Client: How does my starting minibinder sit on its target, a putative decoration protein?

Target: MAITEVFTHKQPLGNSDPAHTAYGPGELTASTPAMTPLMLDATSGKLTVWDGAHAGAATGILAVTADQNSAELAFYKSGSFRIEDVLWPSAVTDENIKRNAFAGTAISIV

Starting design: SALEFVRELRRLLSKKPYSKEAVEQAVFERVKEVYRKTKGEVLSPGPEQVFQVNGDKLIGALQVWSENTKRIVIVEFEIKLTEN

Computed backbone of the complex, before any changes:
């Protein structure tokens, strides 16, 4: 008989302000870990992984690890997040693109 | 204990409708106990928690105040709700 509980301690917030959360419809295409930037698909309006190709298009950060079978995603819609604690798409290496990914939203990268 | 915690979560989640607040409180109390005992860290309730039941697991993210660092900490959790 095995009881498992996993608690992972993170300090991704860059100040003492809370990160507000929400739930919304998703259309992920693969297993996606918490702390992944999200964007809205222009056609469906559902949350998907931010592609890194459209600076300023990120709208949220995934709060609960999810996958392609997850009809609803839990995500952060506000907060100051440390740049090193966000799981950026591997193709995105430019710090300016990361820092401005959420421009115009209630999310800031610090 | 971990067993008592999982049994309480199953009890809370079995209610129709279940209380989100009760589940959130139960998770916070367990995290508080574990962090005090294993890390010497004193946690206070934070403003936000989200969770989803995915199969036999409760998965979520809990924001708590750390009295040691005076910062909000995010505790990501994954709790198996079955005993096998």
């Amino acid at each position: 008989m095995a009881i498992t509980e996993v608690f992972t301690h993170k300090q991704p917030l860059g100040n003492s302000d809370p990160a507000h959360t929400a739930y919304g419809p998703g259309e992920l295409t693969a297993s996606t870990p918490a702390m992944t930037p999200l964007m809205l698909d222009a056609t469906s309006g559902k949350l998907t992984v931010w592609d890194g190709a459209h600076a300023g298009a990120a709208t949220g950060i995934l709060a609960v690890t999810a996958d392609q079978n997850s009809a609803e995603l839990a995500f952060y819609k506000s907060g100051s997040f440390r740049i090193e604690d966000v799981l950026w798409p591997s193709a995105v290496t430019d710090e300016n693109i990361k820092r401005n990914a959420f421009a115009g939203t209630a999310i800031s990268i610090v | 204990s971990a067993l008592e915690f999982v049994r309480e979560l199953r009890r809370l989640l079995s209610k129709k409708p279940y209380s989100k607040e009760a589940v959130e409180q139960a998770v916070f109390e367990r995290v508080k106990e574990v962090y005090r005992k294993t890390k010497g860290e004193v946690l206070s309730p934070g403003p936000e928690q989200v969770f989803q039941v995915n199969g036999d697991k409760l998965i979520g993210a809990l924001q708590v105040w750390s009295e040691n660092t005076k910062r909000i900490v995010i505790v990501e959790f994954e709790i198996k709700l079955t005993e096998n």

Consultant: Every structure and binding verdict here comes from computation, not experiment. The binder's third strand pairs with the target's N-terminal strand, with backbone hydrogen bonds from binder Ile74, Glu76, Glu78 and Lys80 to target Lys10, Thr8, Val6 and Thr4. Side chains from the binder's second helix and third strand surround target Phe7, while binder Glu48 and Val50 meet the stretch from target His20 to Tyr23. Each step is compared with the parent sequence, meaning the best design so far.

Client: What does Phe77 to Tyr do to the binder's predicted affinity?

Consultant: It raises it, so this variant becomes the parent sequence. Either ring on the third strand rests against target Phe7, and binder Arg71 gains a contact with target Pro12. The added hydroxyl has no evident partner, so the contacts leave the gain largely unexplained.

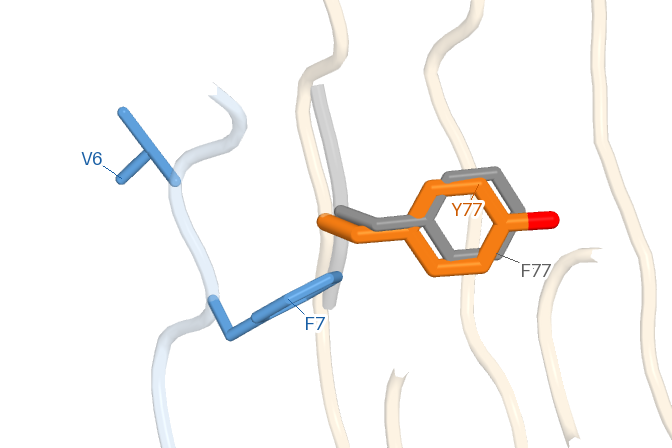
Binder Phe77 to Tyr, with the old side chain gray, the new one orange, and target Val6 and Phe7 blue. Only one of the repeated predictions is pictured each time, with dashes for its possible hydrogen bonds; the description keeps to bonds found in a majority of the models.

Client: Is the binder worse than the parent sequence after Glu48 to Leu?

Consultant: Yes, it is predicted to bind worse. This loop glutamate hydrogen-bonds to target His20 and Thr21, whereas leucine only leans on the histidine. A hydrocarbon side chain cannot replace those bonds, which probably explains the loss. Glu48 stays.

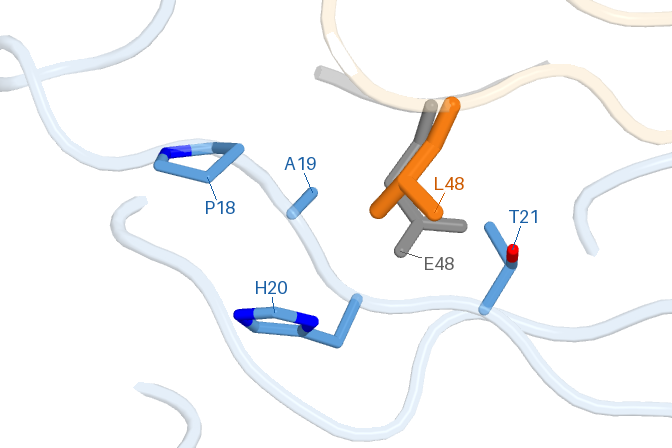
Binder Glu48 to Leu, with target Pro18, Ala19, His20 and Thr21.

Client: Is Ile59 to Phe deleterious to binding?

Consultant: No, it is predicted to be neutral. This second-strand residue trades contact with target Val64 for Thr65, while binder Val50 picks up target Val64 and binder Asn54 bonds to target Asp67. The larger ring seems to redistribute contacts without net benefit, and Ile59 stays.

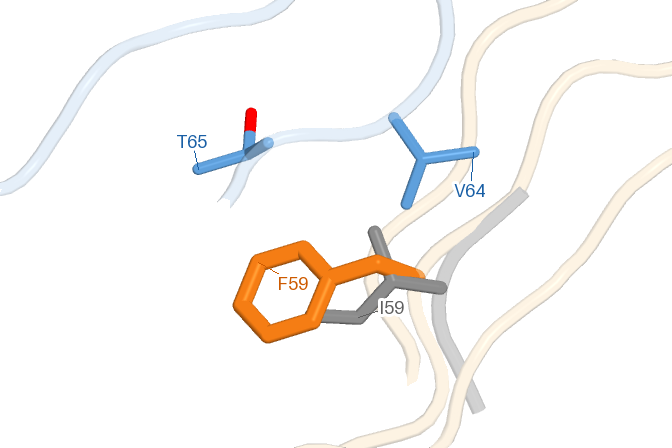
Binder Ile59 to Phe, with target Val64 and Thr65.

Client: How would you classify a step combining Gln52 to Lys, Ala61 to Lys and Ile74 to Val?

Consultant: As strongly affinity-reducing in the prediction, so it is dropped. In the parent sequence, Gln52 on the first strand meets target Tyr23 and Glu72, Ala61 on the second grazes target Ala63 and Tyr76, and Ile74 lies against target Lys10, Leu13 and Tyr76. The variant cannot be placed reliably on the target, so its contacts are unknown and no single substitution can be blamed.

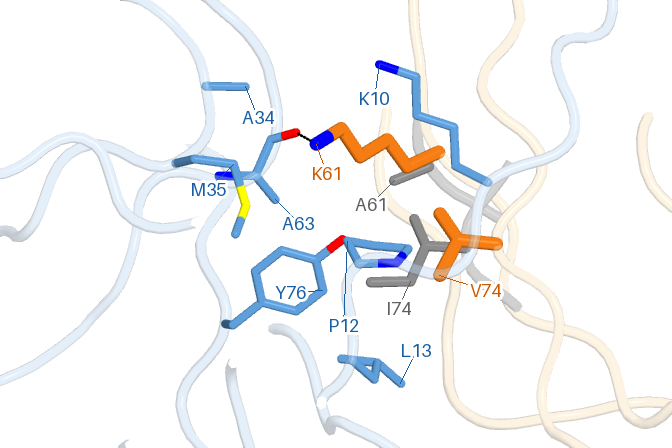
Binder Ile74 to Val and Ala61 to Lys, with target Lys10, Leu13, Ala63 and Tyr76.

Client: Which way does Ile74 to Leu shift affinity?

Consultant: Neither way; predicted affinity is about unchanged. Leucine keeps the backbone bond to target Lys10 and the contact with target Tyr76, though it loses Leu13. An equally large hydrophobic side chain appears to serve about as well. Ile74 remains.

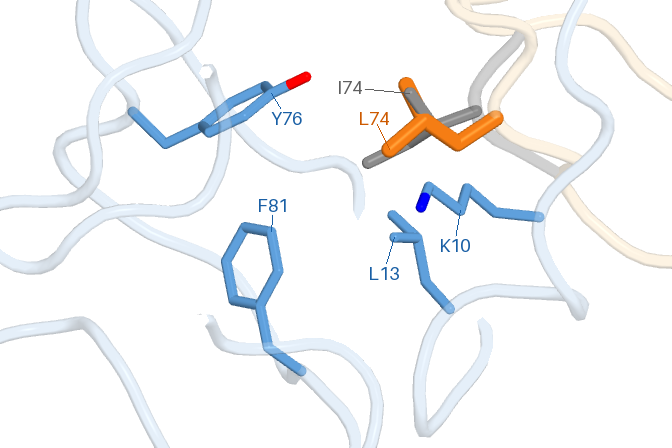
Binder Ile74 to Leu, with target Lys10, Leu13, Tyr76 and Phe81.

Client: True or false: the Arg30 to Glu variant and the parent sequence bind about equally?

Consultant: True, as modelled. On the second helix, a salt bridge to target Glu5 gives way to two neighboring negative charges, which would ordinarily repel. Contact with target Phe7 survives, however, and may matter more than charge here. The substitution is not adopted.

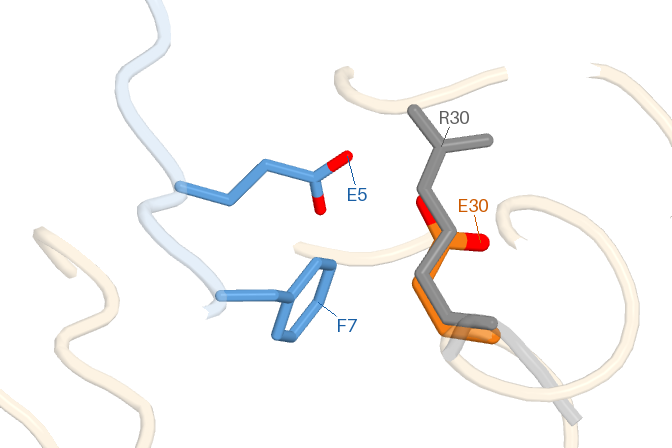
Binder Arg30 to Glu, with target Glu5 and Phe7.

Client: What do Glu48 to Lys, Val50 to Gln and Glu78 to Phe together do to affinity?

Consultant: They lower predicted affinity sharply and are discarded. Lys48 loses the glutamate's hydrogen bonds to target His20 and Thr21. Gln50, on the first strand, keeps valine's contacts and adds a bond to target Thr21, while Phe78 preserves the strand pairing and lies against target Thr4 and Val6. Given the earlier leucine result, position 48 is a plausible culprit, but this step does not isolate it.

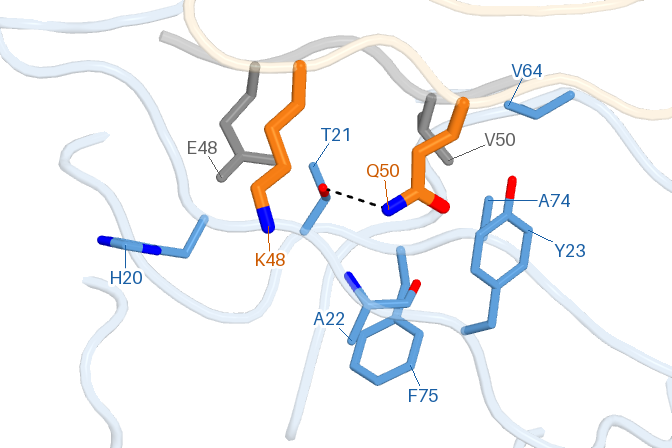
Binder Val50 to Gln and Glu48 to Lys, with target His20, Thr21, Tyr23 and Ala74.

Client: Does Arg30 to His make a worse binder than the parent sequence?

Consultant: No, it is expected to bind about the same. Histidine replaces the salt bridge to target Glu5 with a hydrogen bond and still touches target Phe7, although binder Val34 loses that ring. Arg30 stays, but its positive charge again looks dispensable.

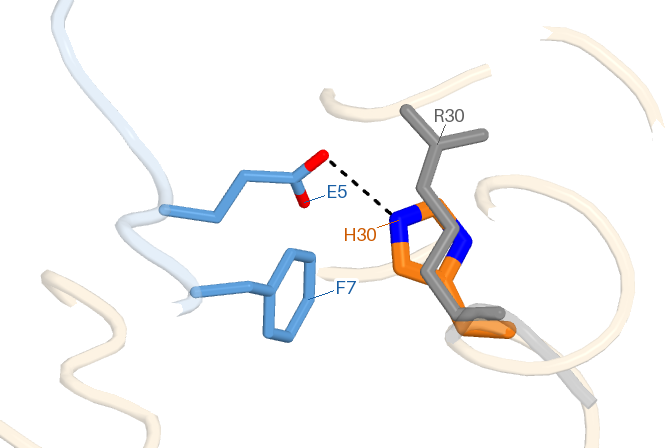
Binder Arg30 to His, with target Glu5 and Phe7.

Client: Is Glu76 to His deleterious?

Consultant: No, its computed effect is neutral. The backbone bond to target Thr8 persists. Histidine gives up the salt bridge to target Lys10 but reaches target Ala34 and Met35 and hydrogen-bonds to target Tyr76, which may compensate. The binder keeps Glu76.

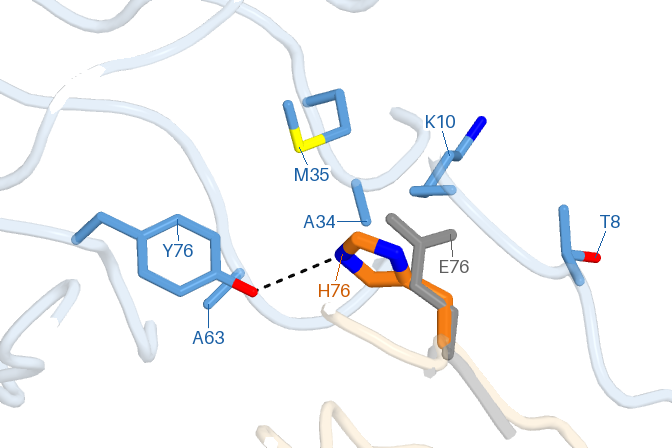
Binder Glu76 to His, with target Thr8, Lys10, Ala34, Met35 and Tyr76.

Client: Is the combination of Glu48 to Leu, Arg71 to Tyr and Val75 to Tyr affinity-enhancing, affinity-reducing or neutral?

Consultant: Affinity-reducing, by a large predicted margin. Leu48 again forfeits the bonds to target His20 and Thr21. On the third strand, Tyr71 meets target Gln11 in place of Pro12 and the Leu13 backbone, and Tyr75 meets target His9 in place of Phe7, while binder Tyr35 loses that histidine. The drop exceeds that from Leu48 alone, suggesting that one or both new tyrosines add harm. None is kept.

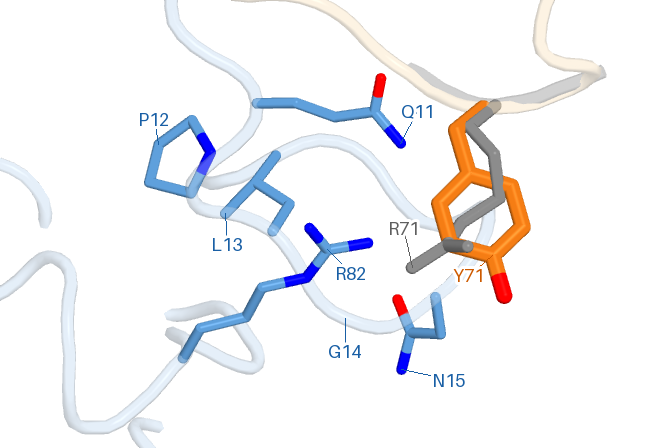
Binder Arg71 to Tyr, with target Gln11, Pro12, Leu13 and Gly14.

Client: In which direction do Val73 to Trp, Ile74 to Trp and Glu76 to Ile move affinity?

Consultant: Downward; affinity is predicted to drop, so the parent sequence stands. The third strand stays paired, but its side chains change partners. Trp73 keeps target His9 and swaps Pro12 for Gln11; Trp74 keeps target Tyr76 and shifts toward Ala19 and Thr21; Ile76 loses the salt bridge to target Lys10. Two bulky rings may disturb the fit, though the three effects cannot be separated.

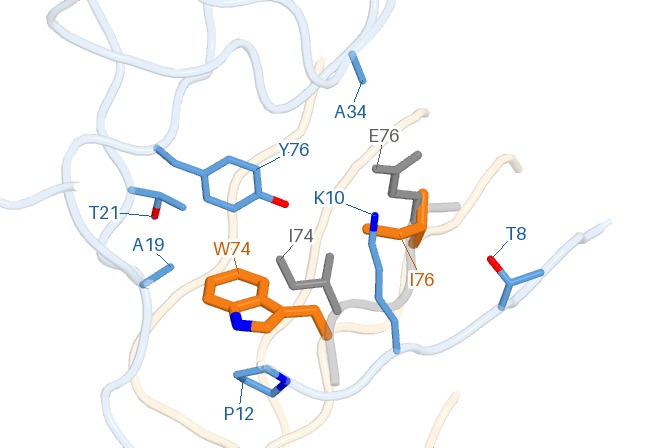
Binder Ile74 to Trp and Glu76 to Ile, with target Lys10, Ala19, Thr21 and Tyr76.

Client: Suppose I claim that Glu78 to Arg leaves binding about equal. True or false?

Consultant: True, according to the prediction. Both residues bond to target Val6 through the backbone, which probably explains why reversing the side chain's charge matters so little. Glu78 is retained.

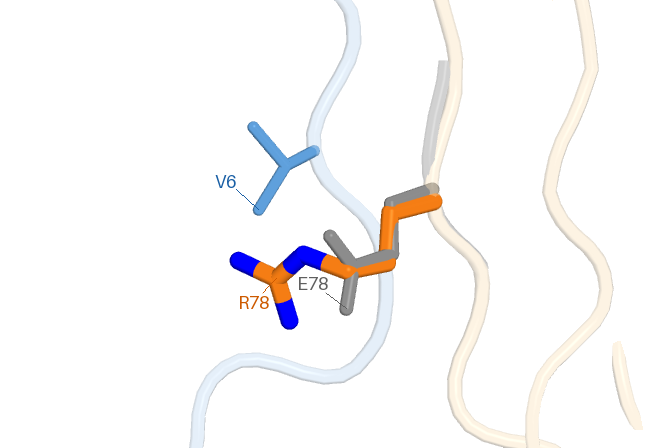
Binder Glu78 to Arg, with target Val6.

Client: What does Ile72 to Pro do to affinity?

Consultant: It raises the predicted affinity, and Pro72 joins the parent sequence. Near the start of the third strand, isoleucine touches target Leu13 and shares a backbone hydrogen bond with it. Proline, which has no backbone NH, loses the bond but keeps the contact and adds target Ser16, as does binder Trp65. Its rigid ring may suit the shape of this target loop.

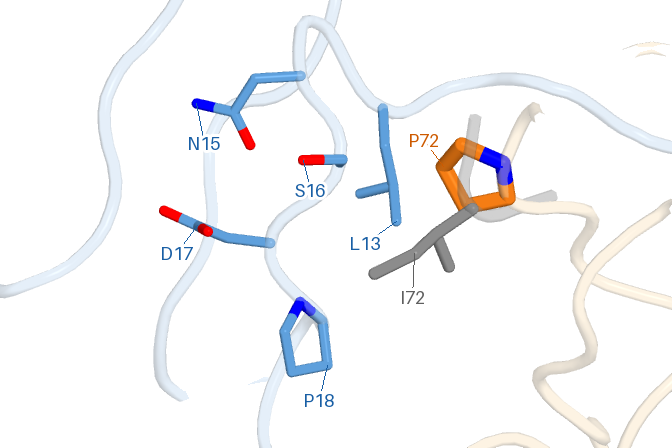
Binder Ile72 to Pro, with target Leu13, Ser16 and Pro18.

Client: Is the binder worse after Ile74 to Val alone?

Consultant: Yes, it is predicted to bind far worse, so Ile74 stays. Valine retains the backbone bond to target Lys10 and contacts with target Pro12 and Leu13 but, one carbon smaller, no longer reaches target Tyr76. The tolerated leucine does touch that ring, so reach seems important. This substitution may also contribute to the earlier loss alongside the two lysines.

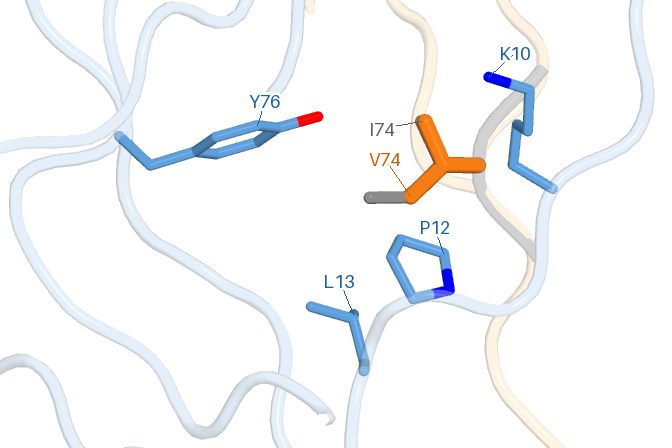
Binder Ile74 to Val, with target Lys10, Pro12, Leu13 and Tyr76.

Client: How do you classify Glu24 to Arg, Glu41 to Phe and Asn54 to Lys together?

Consultant: As affinity-enhancing in the prediction, and all three enter the parent sequence. On the first strand, Asn54 only brushes target Asp67, whereas Lys54 forms a salt bridge with it. Arg24, on the second helix, goes from no stable contact to skimming target Tyr23, and loop position 41 remains at the fringe of target His9. Binder Glu48 also gains a backbone bond to target Thr21. The new charge pair may help, but no substitution earns the credit alone.

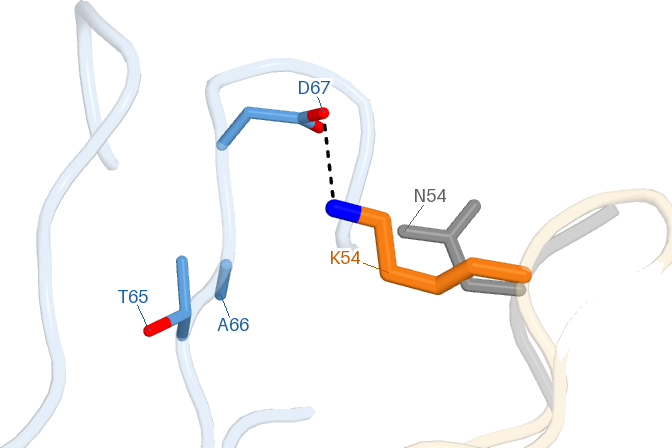
Binder Asn54 to Lys, with target Thr65, Ala66 and Asp67.

Client: Which way does Lys20 to Trp shift affinity?

Consultant: Neither way; expected affinity holds steady, and Lys20 stays. This second-helix lysine has only glancing contact with target Tyr23 and Glu72, and tryptophan finds no lasting partner. Meanwhile, binder Lys54 exchanges its salt bridge for a bond to the backbone of target Thr65, suggesting that the bridge is replaceable.

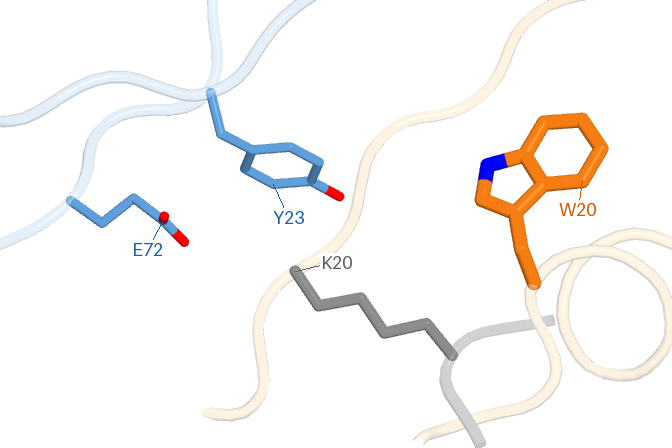
Binder Lys20 to Trp, with target Tyr23 and Glu72.

Client: True or false: the Pro72 to Ile variant binds about as well as the parent sequence?

Consultant: False; it is predicted to bind worse. Isoleucine restores the backbone bond with target Leu13, but gives up the contact with target Ser16 and the backbone bond to target Gln11 that proline now makes. Binder Thr69 also loses its hold on that glutamine. Pro72 stays, favored in both directions of the swap.

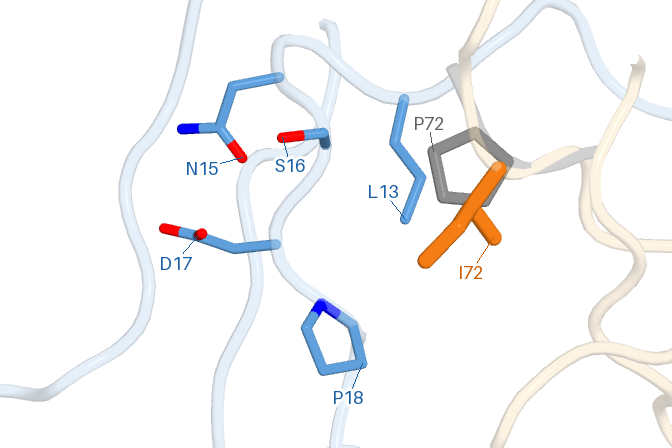
Binder Pro72 to Ile, with target Leu13, Ser16 and Pro18.

Client: Which design is best overall?

Consultant: The one carrying Phe77 to Tyr, Ile72 to Pro, Glu24 to Arg, Glu41 to Phe and Asn54 to Lys. It is predicted to bind far better than the starting design, and its interface is modelled with confidence.

Its sequence is: SALEFVRELRRLLSKKPYSKEAVRQAVFERVKEVYRKTKGFVLSPGPEQVFQVKGDKLIGALQVWSENTKRPVIVEYEIKLTEN

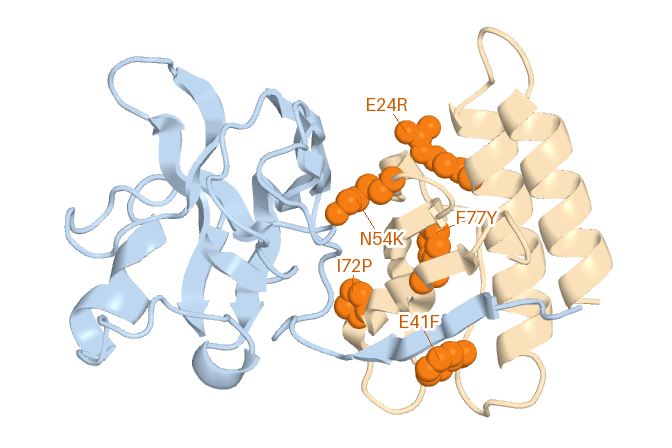
The whole final complex, with the target pale blue, the binder pale orange, and side chains that differ from the start as orange spheres.

Client: What does this target want from a binder?

Consultant: The predictions favor a strand that pairs with the target's N-terminal strand through binder positions 74, 76, 78 and 80, supported by well-fitted side chains. Position 74 needs a medium-sized hydrophobic residue, isoleucine or leucine, that reaches target Tyr76. Proline is preferred over isoleucine at 72, against the target loop, and tyrosine over phenylalanine at 77, in the cluster around target Phe7. Position 48 favors glutamate, hydrogen-bonded to target His20 and Thr21. Binder Arg24, Phe41 and Lys54 are supported only as a set.

Binder positions 20, 30, 59, 76 and 78 tolerate the single substitutions tried, including charge reversals at 30 and 78, so a salt bridge in a model need not be an important one. The predictions argue against valine at 74 and leucine at 48. Less specifically, they disfavor the combinations that put lysine at 48, lysines at 52 and 61, or bulky aromatics at 71 and 75 or at 73 and 74.